Design review of a minibinder against 4-hydroxybenzoyl-CoA thioesterase

The site on this alphaproteobacterial 4-hydroxybenzoyl-CoA thioesterase posed a mixed chemical problem. A binder had to satisfy the backbone hydrogen-bonding groups along a strand, cover neighboring aromatic and aliphatic side chains, and accommodate charges of both signs. No binding was measured, and every structure and effect described here came from a predictive model.

Target sequence: MLEYSVSFGDCDPAGIVFYPRTYAWFDRAFHDWLRNFGGHGKICQTLGAVGIGLLEAKAQFRRPMRDGDRLRIALSIEEWGRKTLRLGYEITVAGEVAAVGGELRGLFTPAGDAIVASDIEVLRKLLGEDG

Starting binder, 83 residues: SYEVTLKNYIVYVKKPVKDLKALKKALKRRMKKVLKKVLKLIEENDNVEVFIFPSSYFERDKDGELNLVVVVTVQVFIIRPLN

Modelled complex:
Amino acid sequence: MLEYSVSFGDCDPAGIVFYPRTYAWFDRAFHDWLRNFGGHGKICQTLGAVGIGLLEAKAQFRRPMRDGDRLRIALSIEEWGRKTLRLGYEITVAGEVAAVGGELRGLFTPAGDAIVASDIEVLRKLLGEDG
Amino acid sequence: SYEVTLKNYIVYVKKPVKDLKALKKALKRRMKKVLKKVLKLIEENDNVEVFIFPSSYFERDKDGELNLVVVVTVQVFIIRPLN
Repeated sequence: MLEYSVSFGDCDPAGIVFYPRTYAWFDRAFHDWLRNFGGHGKICQTLGAVGIGLLEAKAQFRRPMRDGDRLRIALSIEEWGRKTLRLGYEITVAGEVAAVGGELRGLFTPAGDAIVASDIEVLRKLLGEDG
Repeated sequence: SYEVTLKNYIVYVKKPVKDLKALKKALKRRMKKVLKKVLKLIEENDNVEVFIFPSSYFERDKDGELNLVVVVTVQVFIIRPLN
């Protein structure tokens, strides 16, 4: 659970949240959750990874979010695939759902001078998410 | 209400600082592949917004060699109304 107060800088001139900001908030919620395991950097160092990176995301915007709103952002794990982690997100304002979303993330490791997506099981086990 | 789908593309190139020609070549090649995918998404969808975030940093490997790492993130947002 991440709490965030919307500022004018998050908004278009009409005072409604500019939609790409929402994806930055999903990312922030994810990395806040990872702090319970030492944070992104330590996890990647342990696994020999470059990053736990975003492949795709989606969000449905059901109610406008405005300058001054206090957001509650809830994260859930929806699915562990072979090479991917699927996350769910719910944003509420004053107890009402404003947006719902999800992310698909991969574990990226070095391959010569590039990176590749690798099996995500090592991440799952490190986070204690046995399935 | 509306739905936004994000397709996220990362171009990552790491080369020794002494070999910037190889870095430029690899970066150009890998960017070309991503941009072809992006242009296809623009063509196939009614409302697309694209953001590009270049970054770079130096990294010393275990042998002491200094490398330049270039990371380009390309975010493609596909916006669709919901009825």

In the starting model, the binder's first strand paired with the target strand running from L54 to F61, then continued to target D113. Other binder strands faced the helical target residues Y19, P20 and Y23. A script chose the mutations, and each variant was built on and compared with the incumbent, the best design up to that point. Below, residues belong to the binder unless assigned to the target.

Variant 1. E3L/T5Y/E49I/F77G changed four interface positions. E3 had lain against target K58 and Q60, hydrogen bonding to the latter, and T5 had touched target K58. E49 had hydrogen bonded to target Y19, while F77 had covered target Y19, P20 and Y23. The combination was predicted to destabilize the complex severely, and the starting design remained the incumbent. The model could not place the binder reliably, so new contacts were unknown. Removing hydrogen-bonding carboxylates along with an aromatic ring plausibly cost too much at once.

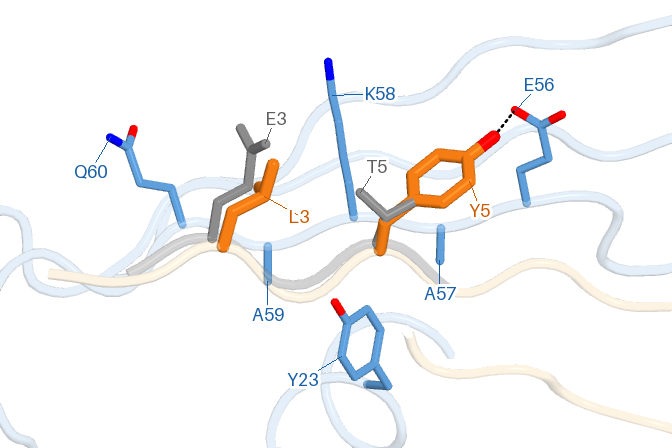
Close-up of E3L/T5Y with target Y23, E56, A57, K58, A59 and Q60, showing old side chains in gray, new ones in orange and target residues in blue. Here and below, any dashes link polar atoms that lie close in one sampled model; the discussion ignores those that don't recur across predictions.

Variant 2. K15L/P54K replaced a first-strand lysine that had formed a salt bridge with target D113, and a third-strand proline with no lasting target contact. The pair was predicted to stabilize the complex and became the incumbent. L15 still rested against target D113, without the charge pairing, and K54 stayed off the interface. That salt bridge therefore seemed dispensable, perhaps because R30 also paired with the aspartate. Removing proline may have favored a regular strand, but neither mutation was tested alone.

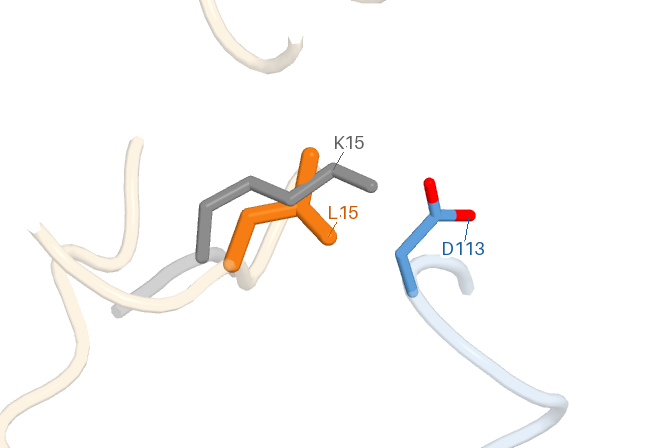
Close-up of K15L with target D113.

Variant 3. R30Y/F51W altered the helix arginine that paired with target D113 and a second-strand phenylalanine that now only grazed target Y19. The model predicted destabilization, and the variant was dropped. Y30 hydrogen bonded to target D113 and touched target A114, while W51 just reached target F18. With K15 already gone, the aspartate had lost its remaining salt bridge, for which a neutral hydrogen bond may have been a poor substitute. The tryptophan could also have contributed.

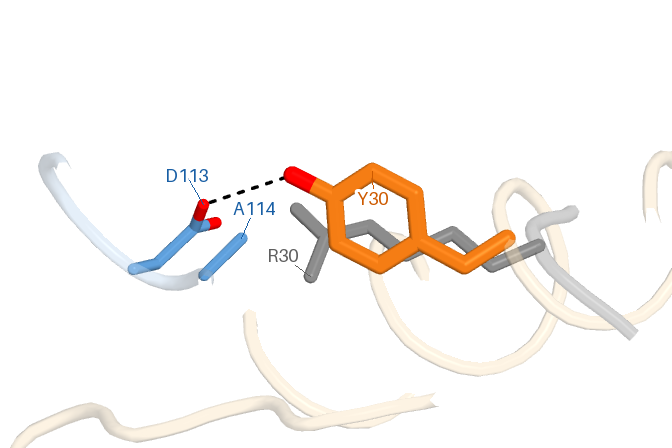
Close-up of R30Y with target D113 and A114.

Variant 4. K25R/L27F changed two helix residues, neither in regular contact with the target. Predicted stability was essentially unchanged, and the incumbent stayed. The new side chains did not engage the target either, and their similar chemistry, basic at 25 and hydrophobic at 27, probably made them easy to accommodate.

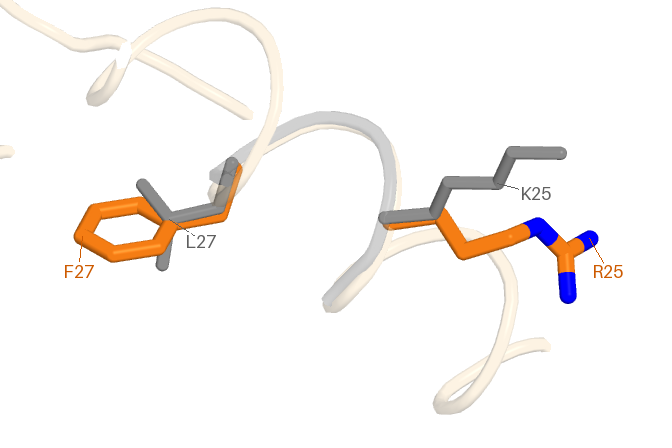
Close-up of K25R/L27F, with no target residue near enough to be drawn.

Variant 5. E49D/D63N/V69I/T73N shortened the glutamate that packed against and hydrogen bonded to target Y19. The other changes fell at loop and fourth-strand positions outside the interface. This set was predicted to destabilize the complex and was not kept. D49 preserved both interactions with target Y19, the other new residues remained uninvolved, and I10 gained contact with target F108. The contacts did not explain the result.

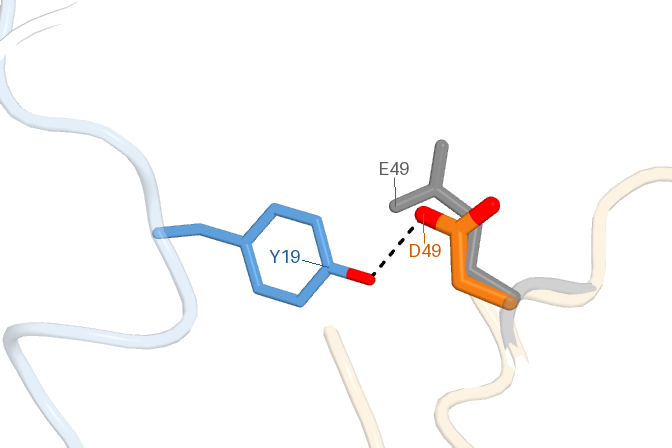
Close-up of E49D with target Y19.

Variant 6. E3Q/L6F/I10R/R30K included the glutamate beside target K58 and Q60, and L6, which had nestled against target Y23, L54 and A57. I10 had brushed target L54 and I115, and R30 had paired with target D113. A large destabilization was predicted, so the incumbent held. F6 kept the leucine's partners, but Q3 only skimmed target A59 and Q60, and neither R10 nor K30 held a contact. N8 also lost packing against target L54 and L55, as did Y12 against target V50. The interface appeared to loosen along its length, with no single cause identifiable.

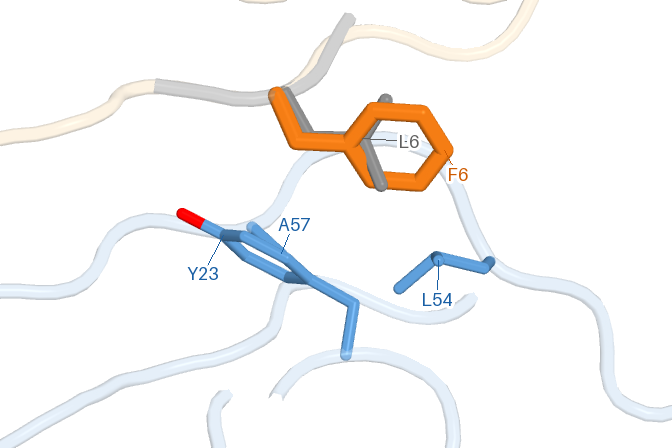
Close-up of L6F with target Y23, L54 and A57.

Variant 7. L6E/F51M replaced the leucine against target Y23, L54 and A57, and the phenylalanine lightly touching target Y19. The pair was predicted to destabilize the complex strongly and was discarded. E6 kept the backbone hydrogen bonding to target A57 and still met target Y23, but no longer target L54. M51 made no persistent contact, and K7 lost packing against target E56. Stripping water from a carboxylate in this largely nonpolar spot was a likely penalty.

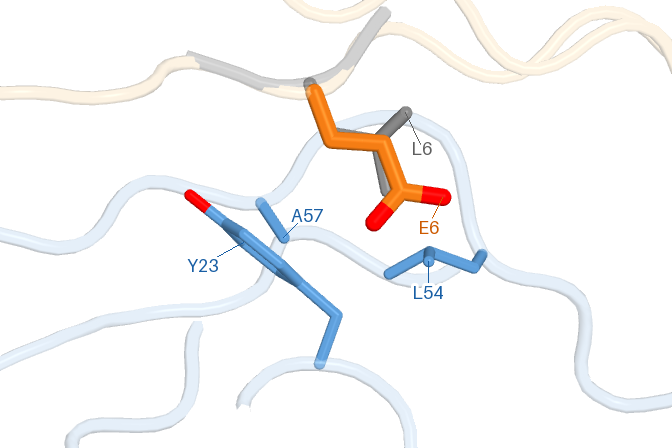
Close-up of L6E with target Y23, L54 and A57.

Variant 8. I42K/F53P/N67H/T73N changed a helix position, a loop position and two fourth-strand positions, none of which had steadily touched the target. Together they were predicted to stabilize the complex, and this variant became the incumbent. The new residues also stayed clear of the target, but I10 now packed against target F108 and Y12 against target D113, while K7 lost packing against target E56. The benefit was presumably indirect, perhaps through a loop stiffened by proline or a shift in how the first strand sat. T73N had also appeared in variant 5, so it did not guarantee a gain.

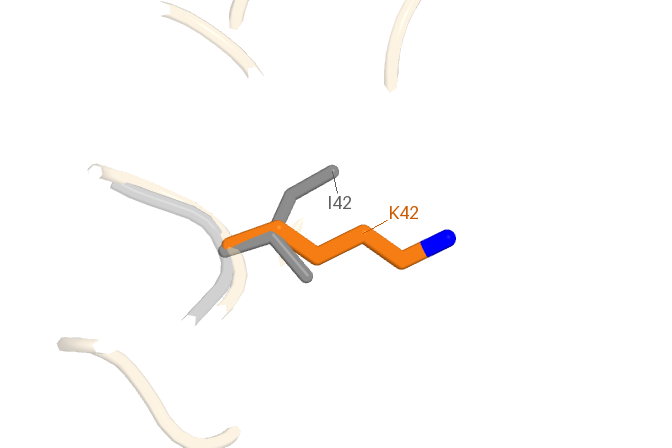
Close-up of I42K, with no target residue near enough to be drawn.

Variant 9. E3K/N8S/Y12I/F77V reversed the charge beside target K58 and Q60 and reduced three side chains. N8 had touched target L54 and L55, Y12 had spanned target V50, D113, A114 and I115, and F77 had covered target Y19 and Y23. The predicted destabilization was large, and the variant was set aside. K3 sat close to the like charge of target K58. S8 still hydrogen bonded to the backbone of target L54 but packed only on target L55, I12 reached only target I115, and V77 only target Y19. K14 and R30 lost their bonds to target D113. Repulsion and thinner packing probably compounded each other.

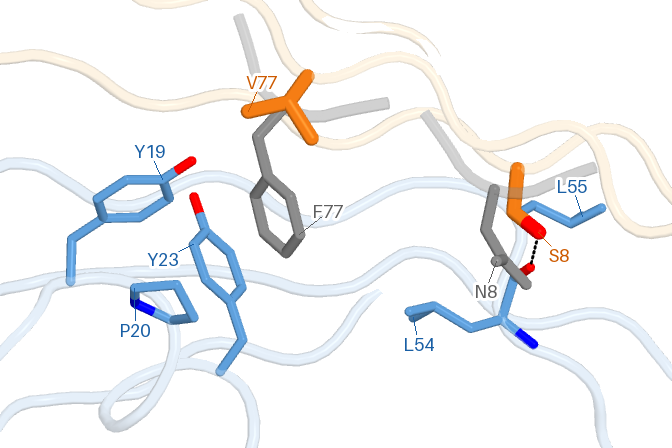
Close-up of N8S/F77V with target Y19, P20, Y23, L54 and L55.

Variant 10. E3T/R30N replaced the glutamate that met target K58 and Q60, and the arginine that bonded to both the side chain and backbone of target D113. The model predicted a much less stable complex, leaving the incumbent in place. T3 touched target Q60 without hydrogen bonding, and N30 had no lasting partner. These short, neutral side chains apparently lacked the reach and charge of the originals, although their separate costs were unresolved.

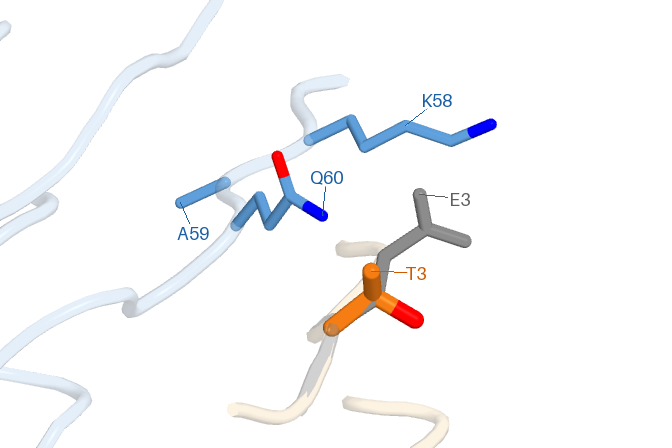
Close-up of E3T with target K58, A59 and Q60.

Variant 11. E3I/I10E/K14R/I79F again changed the glutamate at target K58 and Q60. I10 had packed against target G53 and F108, K14 had hydrogen bonded through its backbone to target D113, and I79 had touched target Y19. These mutations were predicted to destabilize the complex and were not carried forward. I3 kept the packing but lost the hydrogen bond, E10 merely grazed target I115, and Y12 lost contact with target D113. R14 and F79 preserved their predecessors' interactions, making positions 3 and 10 the likelier sources of the loss.

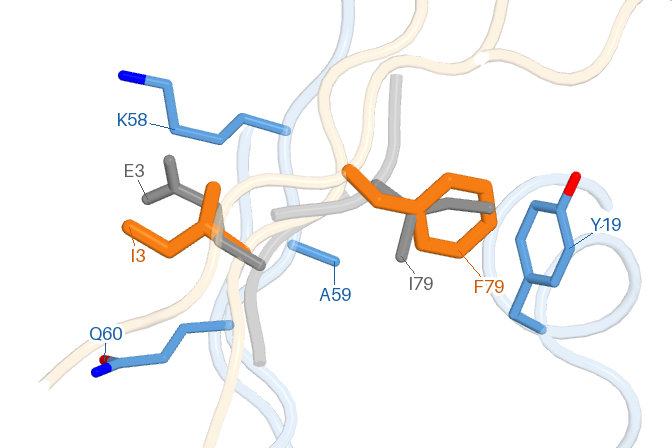
Close-up of E3I/I79F with target Y19, K58, A59 and Q60.

Variant 12. V4N/E49Y replaced a valine set among target Y19, Y23 and F61, and the glutamate hydrogen bonded to target Y19. Substantial destabilization was predicted, and the incumbent remained. N4 added a hydrogen bond to target Y23 but lost target F61, and Y49 scarcely reached target Y19. E3 also lost its contact with target K58 and its hydrogen bond to target Q60, while F51 left target P20. The added bond probably could not repay the lost interactions and the placement of an amide among aromatic rings.

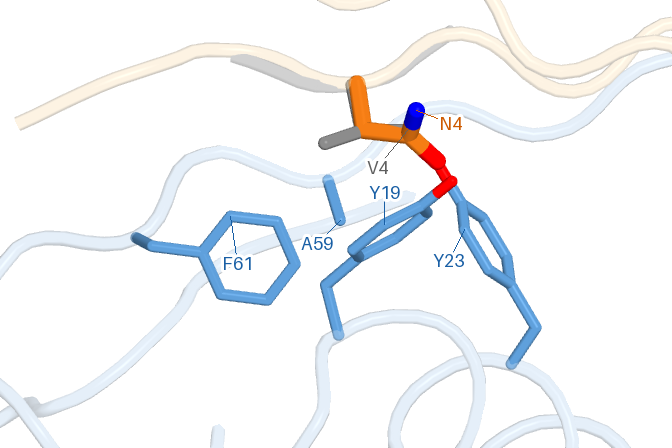
Close-up of V4N with target Y19, Y23, A59 and F61.

Variant 13. N8W/F51M changed the asparagine that packed on target L54 and L55 and hydrogen bonded to the backbone of the former, along with the phenylalanine now resting on target P20. This pair was predicted to destabilize the complex greatly and was dropped. W8 kept the backbone pairing with target L55 and touched target L54, but the side-chain hydrogen bond disappeared. M51 had no stable contact, and I10 lost target F108. A compact polar residue seemed better suited to position 8, though F51M, shared with variant 7, could have contributed to both losses.

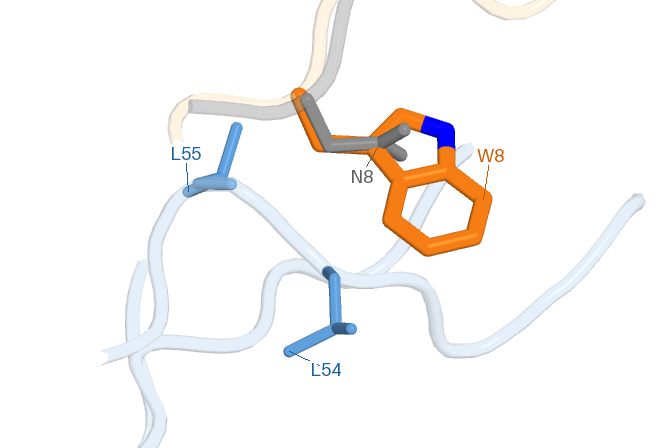
Close-up of N8W with target L54 and L55.

Variant 14. L6R/V13A replaced the leucine against target Y23 and A57, and a valine in marginal contact with target D113. The complex was predicted to be far less stable, and the variant was not kept. R6 retained the leucine's contacts and added target L54, A13 remained marginal, and I10 lost target F108. As with glutamate, a charge at position 6 probably suited its nonpolar surroundings poorly.

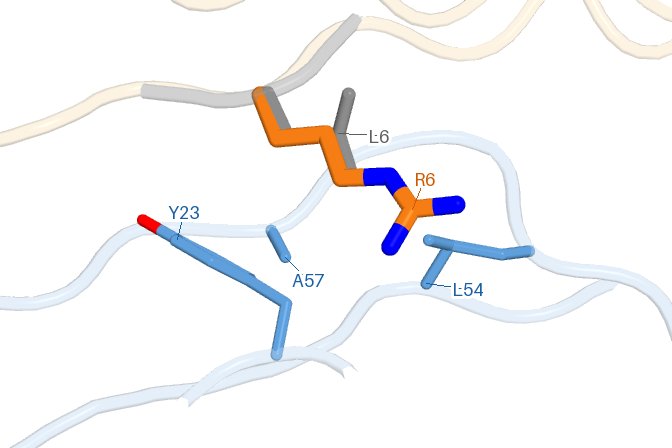
Close-up of L6R with target Y23, L54 and A57.

Variant 15. F77L/L82F exchanged the phenylalanine over target Y19 and Y23, and a loop leucine touching target Q60. The prediction was destabilization, so the incumbent stayed. F82 still met target Q60, but L77 reached only target Y23. Y2 gained packing against target Y19 as E49 lost it, and E3 and L6 lost packing against target K58 and A57, respectively. Like valine earlier, leucine seemed too small to span both tyrosines.

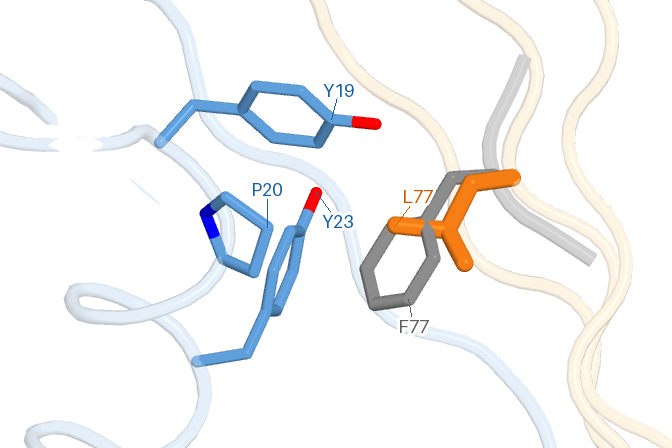
Close-up of F77L with target Y19, P20 and Y23.

Variant 16. L6F/I79M changed the leucine against target Y23 and A57, and the isoleucine against target Y19. The pair was predicted to destabilize the complex severely and was discarded. Both new residues kept the old contacts, and F6 added target L54, which N8 ceased to pack against. The ring may have crowded N8, since the same contact vanished with L6F in variant 6. Neither variant isolated that mutation, however.

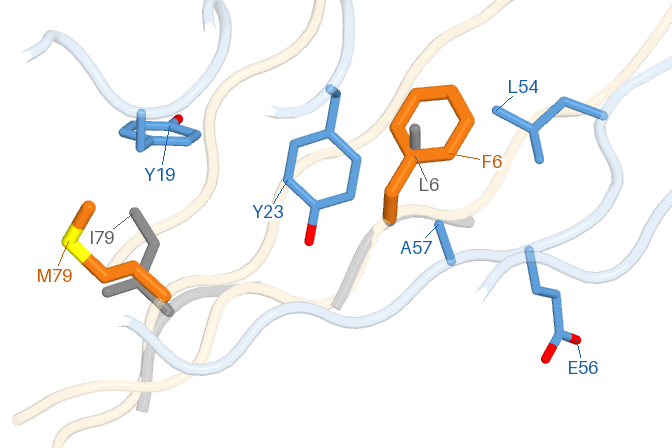
Close-up of L6F/I79M with target Y19, Y23, L54, E56 and A57.

The best design was variant 8, which carried K15L/P54K from variant 2 together with I42K/F53P/N67H/T73N. It was predicted to form a more stable complex than the starting design, and its interface was modelled with confidence. Of its mutated residues, only L15 steadily touched the target.

Final binder: SYEVTLKNYIVYVKLPVKDLKALKKALKRRMKKVLKKVLKLKEENDNVEVFIPKSSYFERDKDGELHLVVVVNVQVFIIRPLN

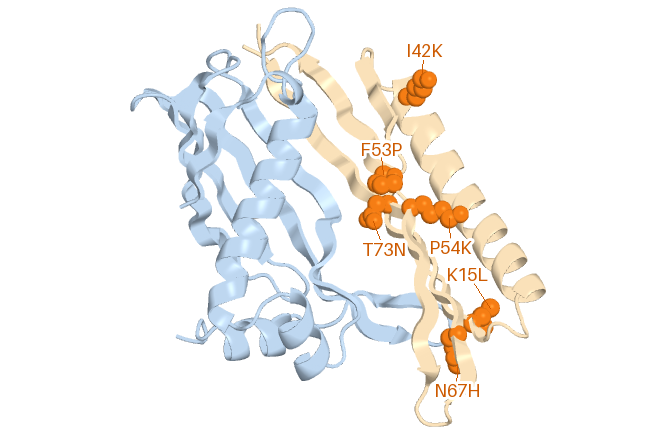
The whole final complex, with the target in pale blue, the binder in pale orange and side chains that differ from the start as orange spheres.

Because every variant combined mutations, the preferences at individual positions remained inferences. The predictions favored a binder strand whose backbone paired with target F61, A59, A57 and L55 through positions 2, 4, 6 and 8. Along it, they favored a small hydrophobe such as V4 among the target's aromatic rings, leucine at 6, and a compact polar residue such as N8 to bond to the backbone of target L54. I10 and Y12 extended the packing toward target F108 and I115.

Around that strand, the predictions favored F77 across target Y19 and Y23, F51 near target P20, and long polar side chains: E3 at target K58 and Q60, E49 at target Y19, and R30 at target D113. The salt bridge from position 15 appeared optional. The changes to avoid, on these predictions, were charge or aromatic bulk at 6, an amide at 4, tryptophan at 8, charge at 10, smaller side chains at 12 and 77, and loss of the glutamate at 3 or the arginine at 30. Both predicted gains left all of these positions intact and came from sets of mutations lying mostly outside the interface.